Changing a nanobody against a PqqD family protein

Target, a PqqD family protein from an uncultured Eubacterium species: MKQTDGYLLRKVAEDYVLVPYGKRTEEVSQLITLSETAAFIYQCAGVADSLDDLVQMVCREYAADAAVVREDVCNVLTVLKTQGVLS

Starting nanobody, numbered sequentially along the chain: QVKLEESGGGLVQAGGSLRLSCAASGRTSSINVVGWFRQTPGKERELVAAINWGNGNTHYADSVKGRFTISRDNAKSTVYLQMNSLKPEDTAVYYCAALSLRIEYSYWGPGTQVTVSS

In silico complex, binder last:
Amino acid sequence: MKQTDGYLLRKVAEDYVLVPYGKRTEEVSQLITLSETAAFIYQCAGVADSLDDLVQMVCREYAADAAVVREDVCNVLTVLKTQGVLS
Amino acid sequence: QVKLEESGGGLVQAGGSLRLSCAASGRTSSINVVGWFRQTPGKERELVAAINWGNGNTHYADSVKGRFTISRDNAKSTVYLQMNSLKPEDTAVYYCAALSLRIEYSYWGPGTQVTVSS
């Protein structure tokens, strides 16, 4: 999986925001807001070797059940890809 | 909260077409993405197609690209999945889901069966 170039992840109050920069600012008119967990998944997706690897990274961080984590990860990845910030 | 209800499933011969509908009601302004997922017995649910509720951007699984089209009717708060060139391996229960990057907001329909015969 690959993060789309031209976004910075910033913490704003209780949430995170993907802020476009450079040429991306001319293409994007809305900021994308993420929960803390969704932001962590976004960051891990940039370096994970596979979906299974990503799920394991999330399980380690939150000490959570793999079946539940896998579902949440898949849902978050679906949204990120549909929004164009991940490929 | 959001309620989703699928319709349009059924039996169709290989090479045929079906159109699934997902009607959304309730607090639909909180939806980021609507996706179609499918599941066969004994397997994990898989993404088929998704659409950004606001701007209409789409995403497709590789297995359905060129055959399936996801679309939205703003006036009816309804998302459609047009399925063309159907194959027996497309046989599954199809679920509509409203998804968010705040993962506490995901809502699922009860599912609709699609059966493709050879």

All structures and binding effects here are model predictions, and experiments might show something different.

What happens when the nanobody takes the mutation Tyr105Arg, in its CDR3 loop? Predicted binding is essentially unchanged. Neither tyrosine nor arginine keeps a steady contact with the target, so the new charge has no evident partner. The starting design remains the template, the best so far and the basis for the next variant.

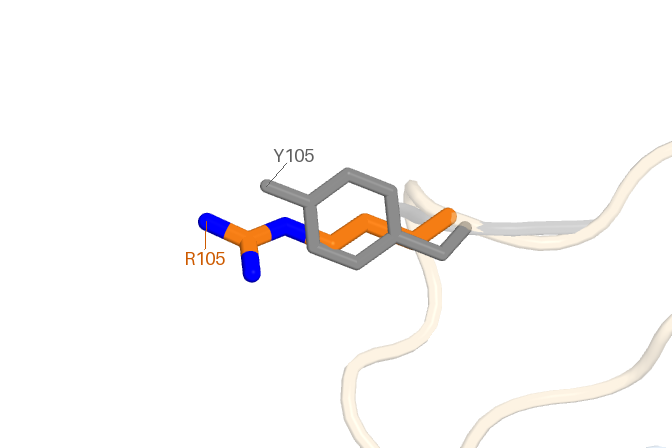
Tyr105Arg, with no target residue near enough to draw; close-ups show old side chains in gray, new ones in orange and target residues in blue. Each close-up shows one of several predicted models, with close polar atoms joined by dashes; some don't hold up in repeat predictions, and the text doesn't count them.

How do Ile103Lys and Ser106Gly fare together in CDR3? This variant comes out ahead in the prediction and becomes the template. Ile103 packed against the target's Thr37, Asp72 and Val76, whereas Lys103 has no lasting contact, and position 106 only grazes the target's Asn75 either way. The neighboring Glu104, however, now rests on Asp72 and Val76 and makes a backbone hydrogen bond to Asn75. The loop may have settled differently, though neither mutation can be credited alone.

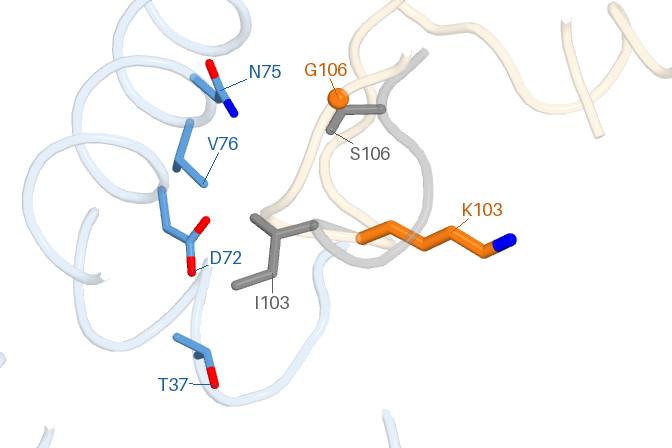
Ile103Lys and Ser106Gly with the target's Thr37, Asp72, Asn75 and Val76.

Does it matter if Leu99Ile changes one CDR3 residue to its isomer? Predicted affinity is far lower, and the template stays. Leu99 lies against Asn75, Thr78 and Val79 on a target helix, while the variant cannot be placed with confidence. Isoleucine is similarly hydrophobic but branches closer to the backbone, which suggests that shape matters here.

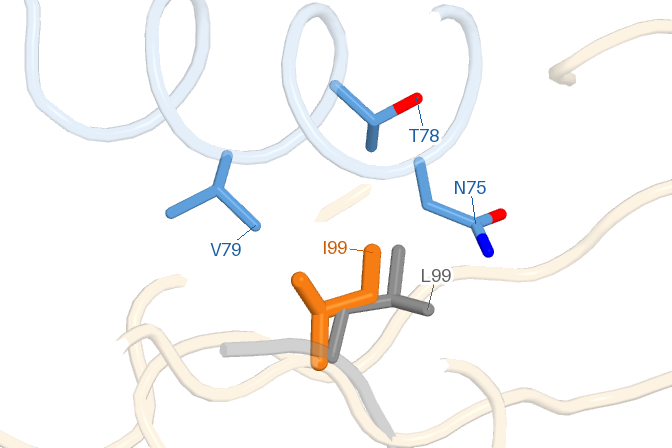
Leu99Ile, overlaid on the template's pose, with the target's Asn75, Thr78 and Val79.

What about Val33Asp in CDR1 combined with Tyr105Pro in CDR3? The pair is predicted to destabilize the complex greatly and is dropped. In the template, Val33 packs against the target's Val79 and Thr82, and Tyr105 brushes Asp72 and Asn75. No reliable binding arrangement emerges for the variant. Burying a charge against Val79 could be costly, and proline could distort the loop, but their effects cannot be separated.

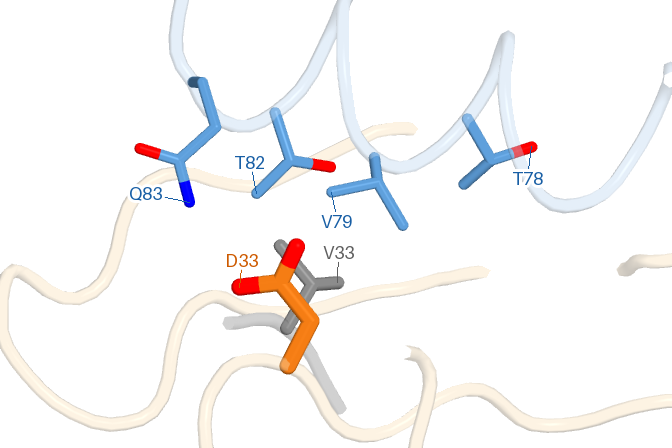
Val33Asp with the target's Thr78, Val79, Thr82 and Gln83.

What follows from Arg102Asn, also in CDR3? The result is a large predicted loss, so arginine is retained. Arg102 forms a salt bridge with the target's Asp15 and leans on its Thr33. Asparagine still touches that threonine but, being shorter and neutral, loses the salt bridge, which probably accounts for the difference.

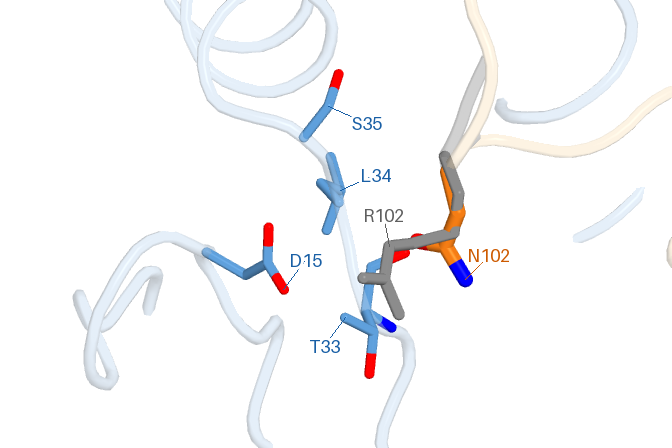
Arg102Asn with the target's Asp15, Thr33, Leu34 and Ser35.

How does CDR3 respond to Leu101Glu? The variant falls far behind in the prediction and is set aside. Leu101 nestles among the target's Leu34, Val76, Val79 and Leu80, with its backbone hydrogen-bonded to that of Ser35. With glutamate, the nanobody's position becomes uncertain. Such a hydrophobic pocket likely offers little to compensate a carboxylate for leaving water.

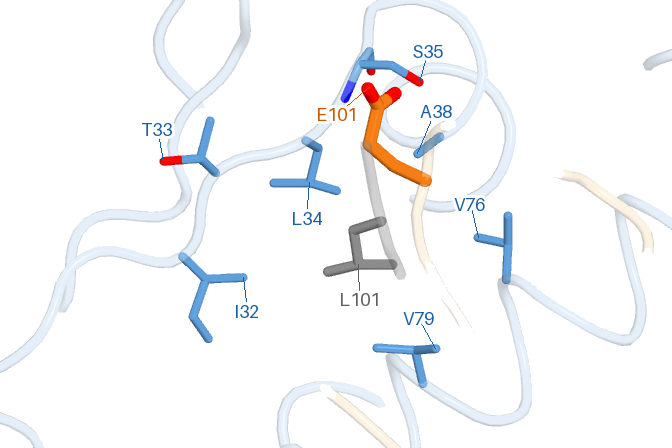
Leu101Glu, overlaid on the template's pose, with target residues including Leu34, Ser35, Val76 and Val79.

Where does Gly106Gln, late in CDR3, leave the design? Predicted binding is about the same. Glutamine hydrogen-bonds to the target's Asn75, which glycine hardly reached, and the nanobody's Lys103 gains a salt bridge with Asp72. Meanwhile its Asn32, Glu44 and His59 lose their packing against the target's Val79, Arg70 and Thr82, respectively. These changes may cancel out, and the template keeps glycine.

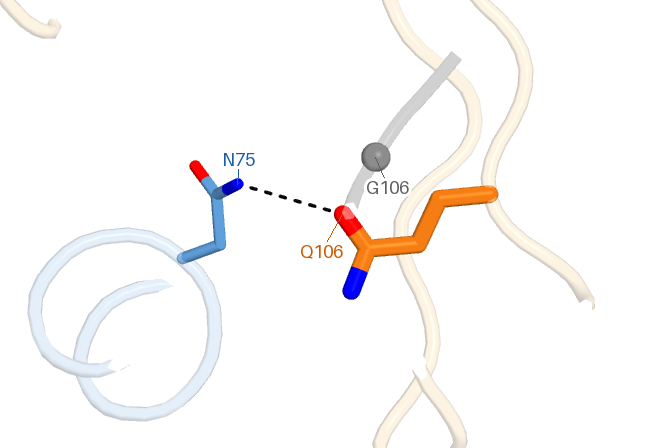
Gly106Gln with the target's Asn75.

What does Asn52Asp do in CDR2? It is predicted to stabilize the complex, and this variant is the new template. Asn52 made only glancing contact with the target's Thr82 and Gln83, while Asp52 forms a hydrogen bond to Gln83. Aspartate is nearly the same size and a stronger hydrogen-bond acceptor, which plausibly suits the glutamine's amide.

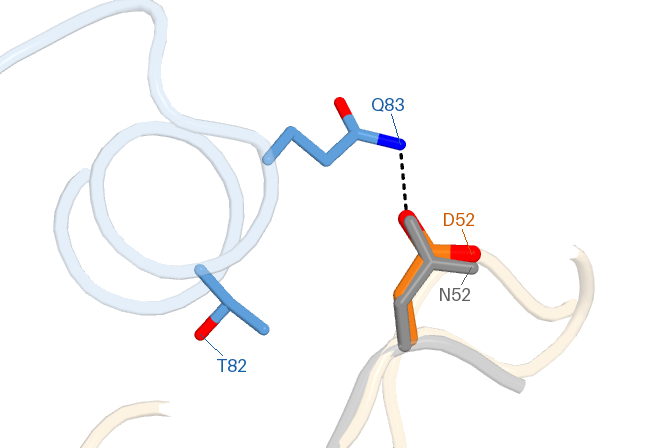
Asn52Asp with the target's Thr82 and Gln83.

Back in CDR3, what is the effect of Tyr105Trp? Predicted binding is sharply reduced, and the mutation is discarded. Tyrosine only skims the target's Asp72 and Asn75, yet with tryptophan no dependable pose is found. Those light contacts do not explain so large a change, though the broad, rigid ring may be hard to accommodate.

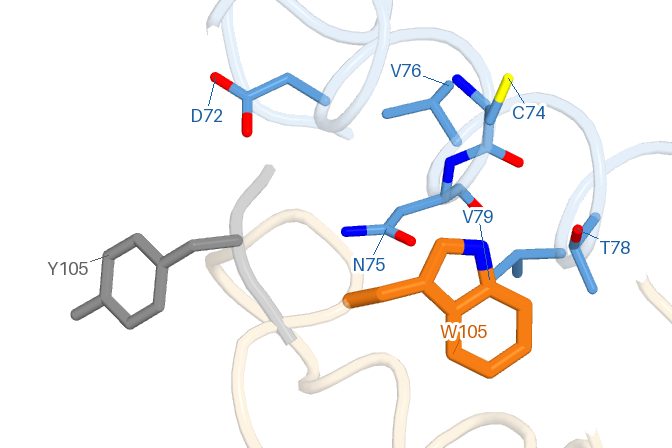
Tyr105Trp, overlaid on the template's pose, with target residues including Asp72, Asn75 and Val76.

How does Leu101Phe compare with the template? Its predicted affinity is much lower, so leucine stays. Phenylalanine still touches the target's Leu34 and Val79, but loses leucine's packing with Ala38, Val76 and Leu80 and the hydrogen bonds to Ser35. The nanobody's Asn32 and Arg102 also slip away from the target's Val79 and Thr33. The ring seems unable to seat in the pocket as leucine does, so hydrophobicity alone appears insufficient.

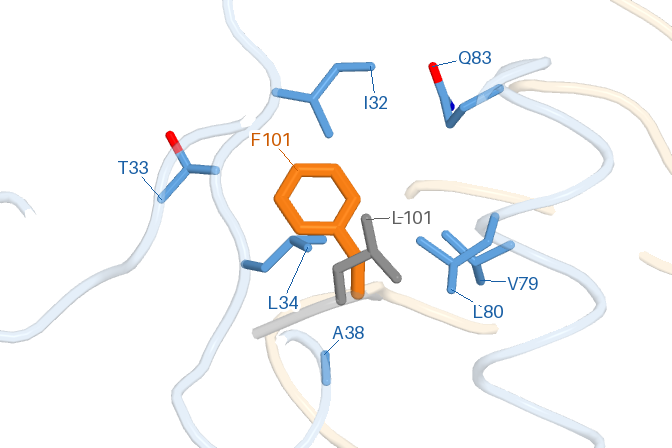
Leu101Phe with target residues including Leu34, Ala38, Val79 and Leu80.

What comes of pairing Val33Thr in CDR1 with Asn55Thr in CDR2? The pair lands well behind in the prediction and is not kept. At nanobody position 33, threonine packs against the target's Val79 and Thr82 just as valine did, and position 55 has no stable contact before or after. The contacts thus leave the loss unexplained. A hydroxyl may be unwelcome beside Val79, but either mutation could be responsible.

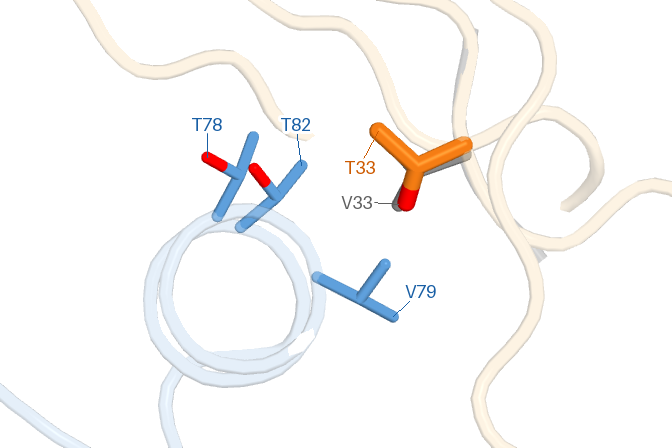
Val33Thr with the target's Thr78, Val79 and Thr82.

And what of Leu101Asn in CDR3? It brings a large predicted loss, leaving the template as it was. Leucine's fit among the target's Leu34, Ala38, Val76, Val79 and Leu80 gives way to an uncertain pose. Asparagine is neutral and roughly leucine-shaped, so the likely trouble is its polar amide in a nonpolar pocket.

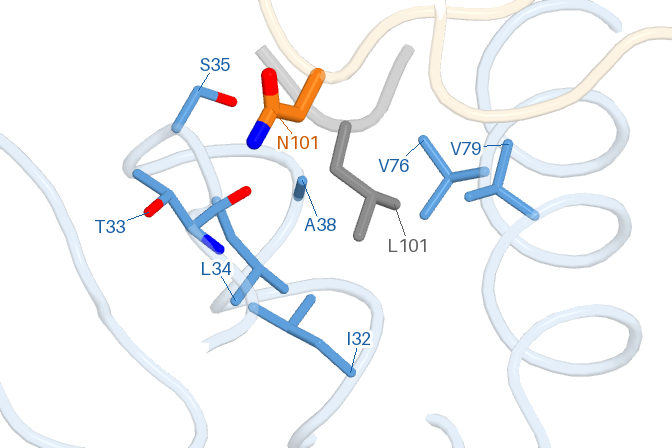
Leu101Asn, overlaid on the template's pose, with target residues including Leu34, Ala38, Val76 and Val79.

What do the adjacent CDR3 mutations Tyr105Ala and Gly106Ile produce? Together they are predicted to destabilize the complex severely, and neither is carried forward. Both original residues lightly touch the target's Asn75, Tyr105 also grazes Asp72, and the variant has no trustworthy placement. Removing a ring or replacing glycine with a branched side chain might reshape the loop, but the contacts do not settle the cause.

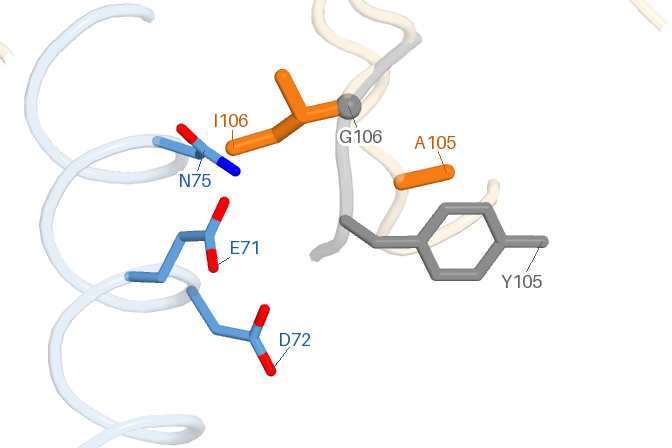
Tyr105Ala and Gly106Ile, overlaid on the template's pose, with the target's Glu71, Asp72 and Asn75.

How does Leu101Glu fare now that the template carries Asp52? Predicted binding is again greatly reduced, and the template stands. Leucine fills the target's hydrophobic pocket and bonds through its backbone to Ser35, whereas glutamate yields no convincing pose. The change in CDR2 apparently does nothing to make this pocket accept a charge.

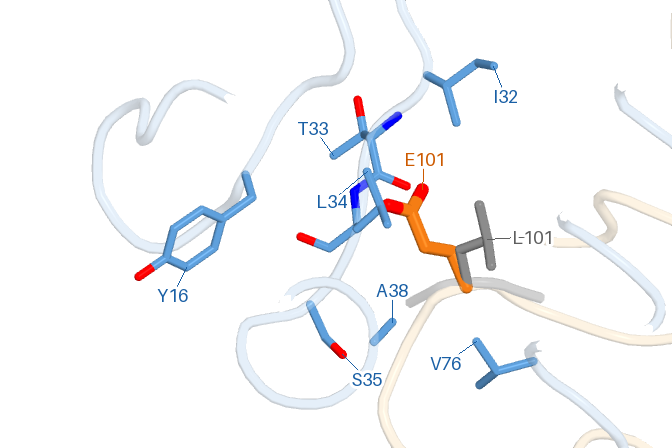
Leu101Glu, overlaid on the template's pose, with target residues including Leu34, Ser35, Ala38 and Val76.

What happens with His59Glu in CDR2? The variant finishes far behind in the prediction, so histidine remains. His59 packs against the target's Lys81 and Thr82, and glutamate keeps only the contact with Thr82. Although an acid near lysine might seem attractive, no salt bridge appears. The ring probably supplies a packing surface that glutamate lacks.

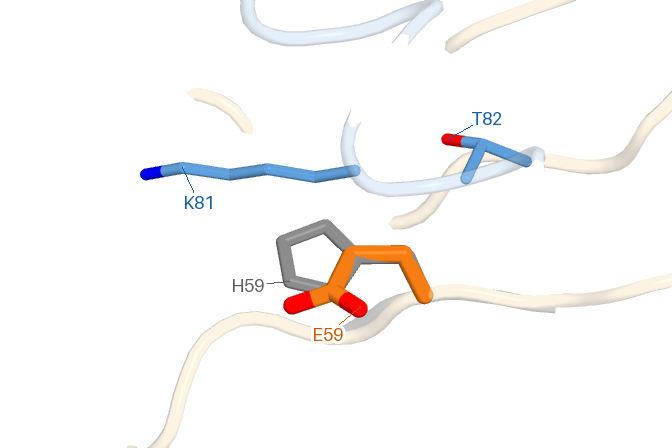
His59Glu with the target's Lys81 and Thr82.

What does Tyr105Arg do on the present template? Predicted binding is improved, and the variant becomes the template. Where tyrosine barely met the target's Asp72 and Asn75, arginine packs against Asp72, forms a salt bridge with it and makes a backbone hydrogen bond to Asn75. This seems to outweigh the loss of the hydrogen bond from the nanobody's Asp52 to Gln83. The same mutation made no real difference in the starting design, so the intervening changes may have brought it within reach of the acid.

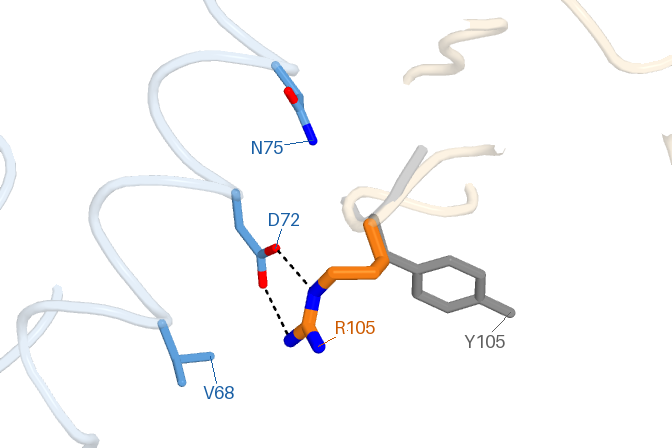
Tyr105Arg with the target's Val68, Asp72 and Asn75.

Does Gly54Gln in CDR2 make a difference? Predicted affinity stays about level, and the template is retained. Glycine had no persistent contact, while glutamine rests against Gln30 in a target loop. Touching this polar residue apparently adds little.

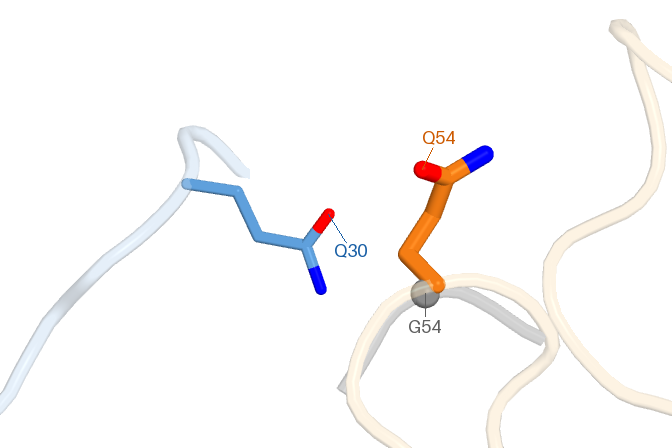
Gly54Gln with the target's Gln30.

The best design carries Asn52Asp, Ile103Lys, Tyr105Arg and Ser106Gly. It comes out far ahead of the start in the prediction, and its interface is modelled with confidence.

Final nanobody: QVKLEESGGGLVQAGGSLRLSCAASGRTSSINVVGWFRQTPGKERELVAAIDWGNGNTHYADSVKGRFTISRDNAKSTVYLQMNSLKPEDTAVYYCAALSLRKERGYWGPGTQVTVSS

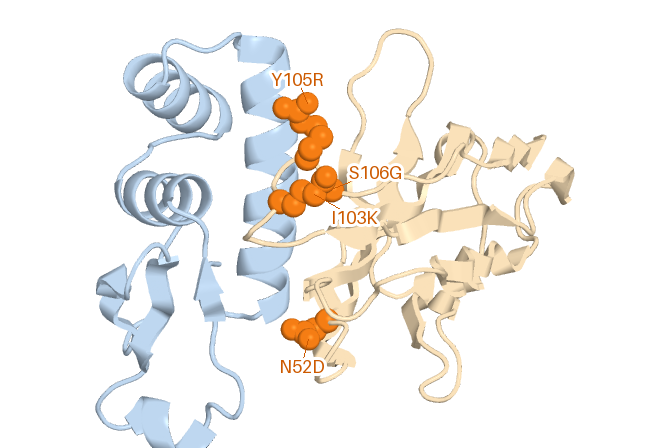
The final complex, with the target in pale blue, the nanobody in pale orange and side chains that differ from the start as orange spheres.

What, then, does this target want from a binder? The predictions favor a closely fitted hydrophobic core, with leucine at nanobody position 101 in the pocket formed by the target's Leu34, Ala38, Val76, Val79 and Leu80, and leucine at 99 against Asn75, Thr78 and Val79. The nanobody's Val33 and His59 extend this packing to Thr82, and its framework Phe37 and Leu47 cover Thr78.

Around the core, the predictions favor complementary charges: arginine at 102 for the target's Asp15 and arginine at 105 for Asp72, the latter in the template carrying Lys103, Gly106 and Asp52. The nanobody's Glu44 pairs with Arg70 and its Glu104 contacts Ser35, Thr37 and Val76, though neither was mutated. Asp52 brought a predicted gain, even if its hydrogen bond did not last.

The predictions argue against acidic, polar or bulky aromatic residues at 101, isoleucine at 99, losing the charge at 102, glutamate at 59 and tryptophan at 105. Polar residues at 33 are suspect but appeared only alongside other mutations. Extra contacts from glutamine at 54 or 106 offer no clear predicted benefit.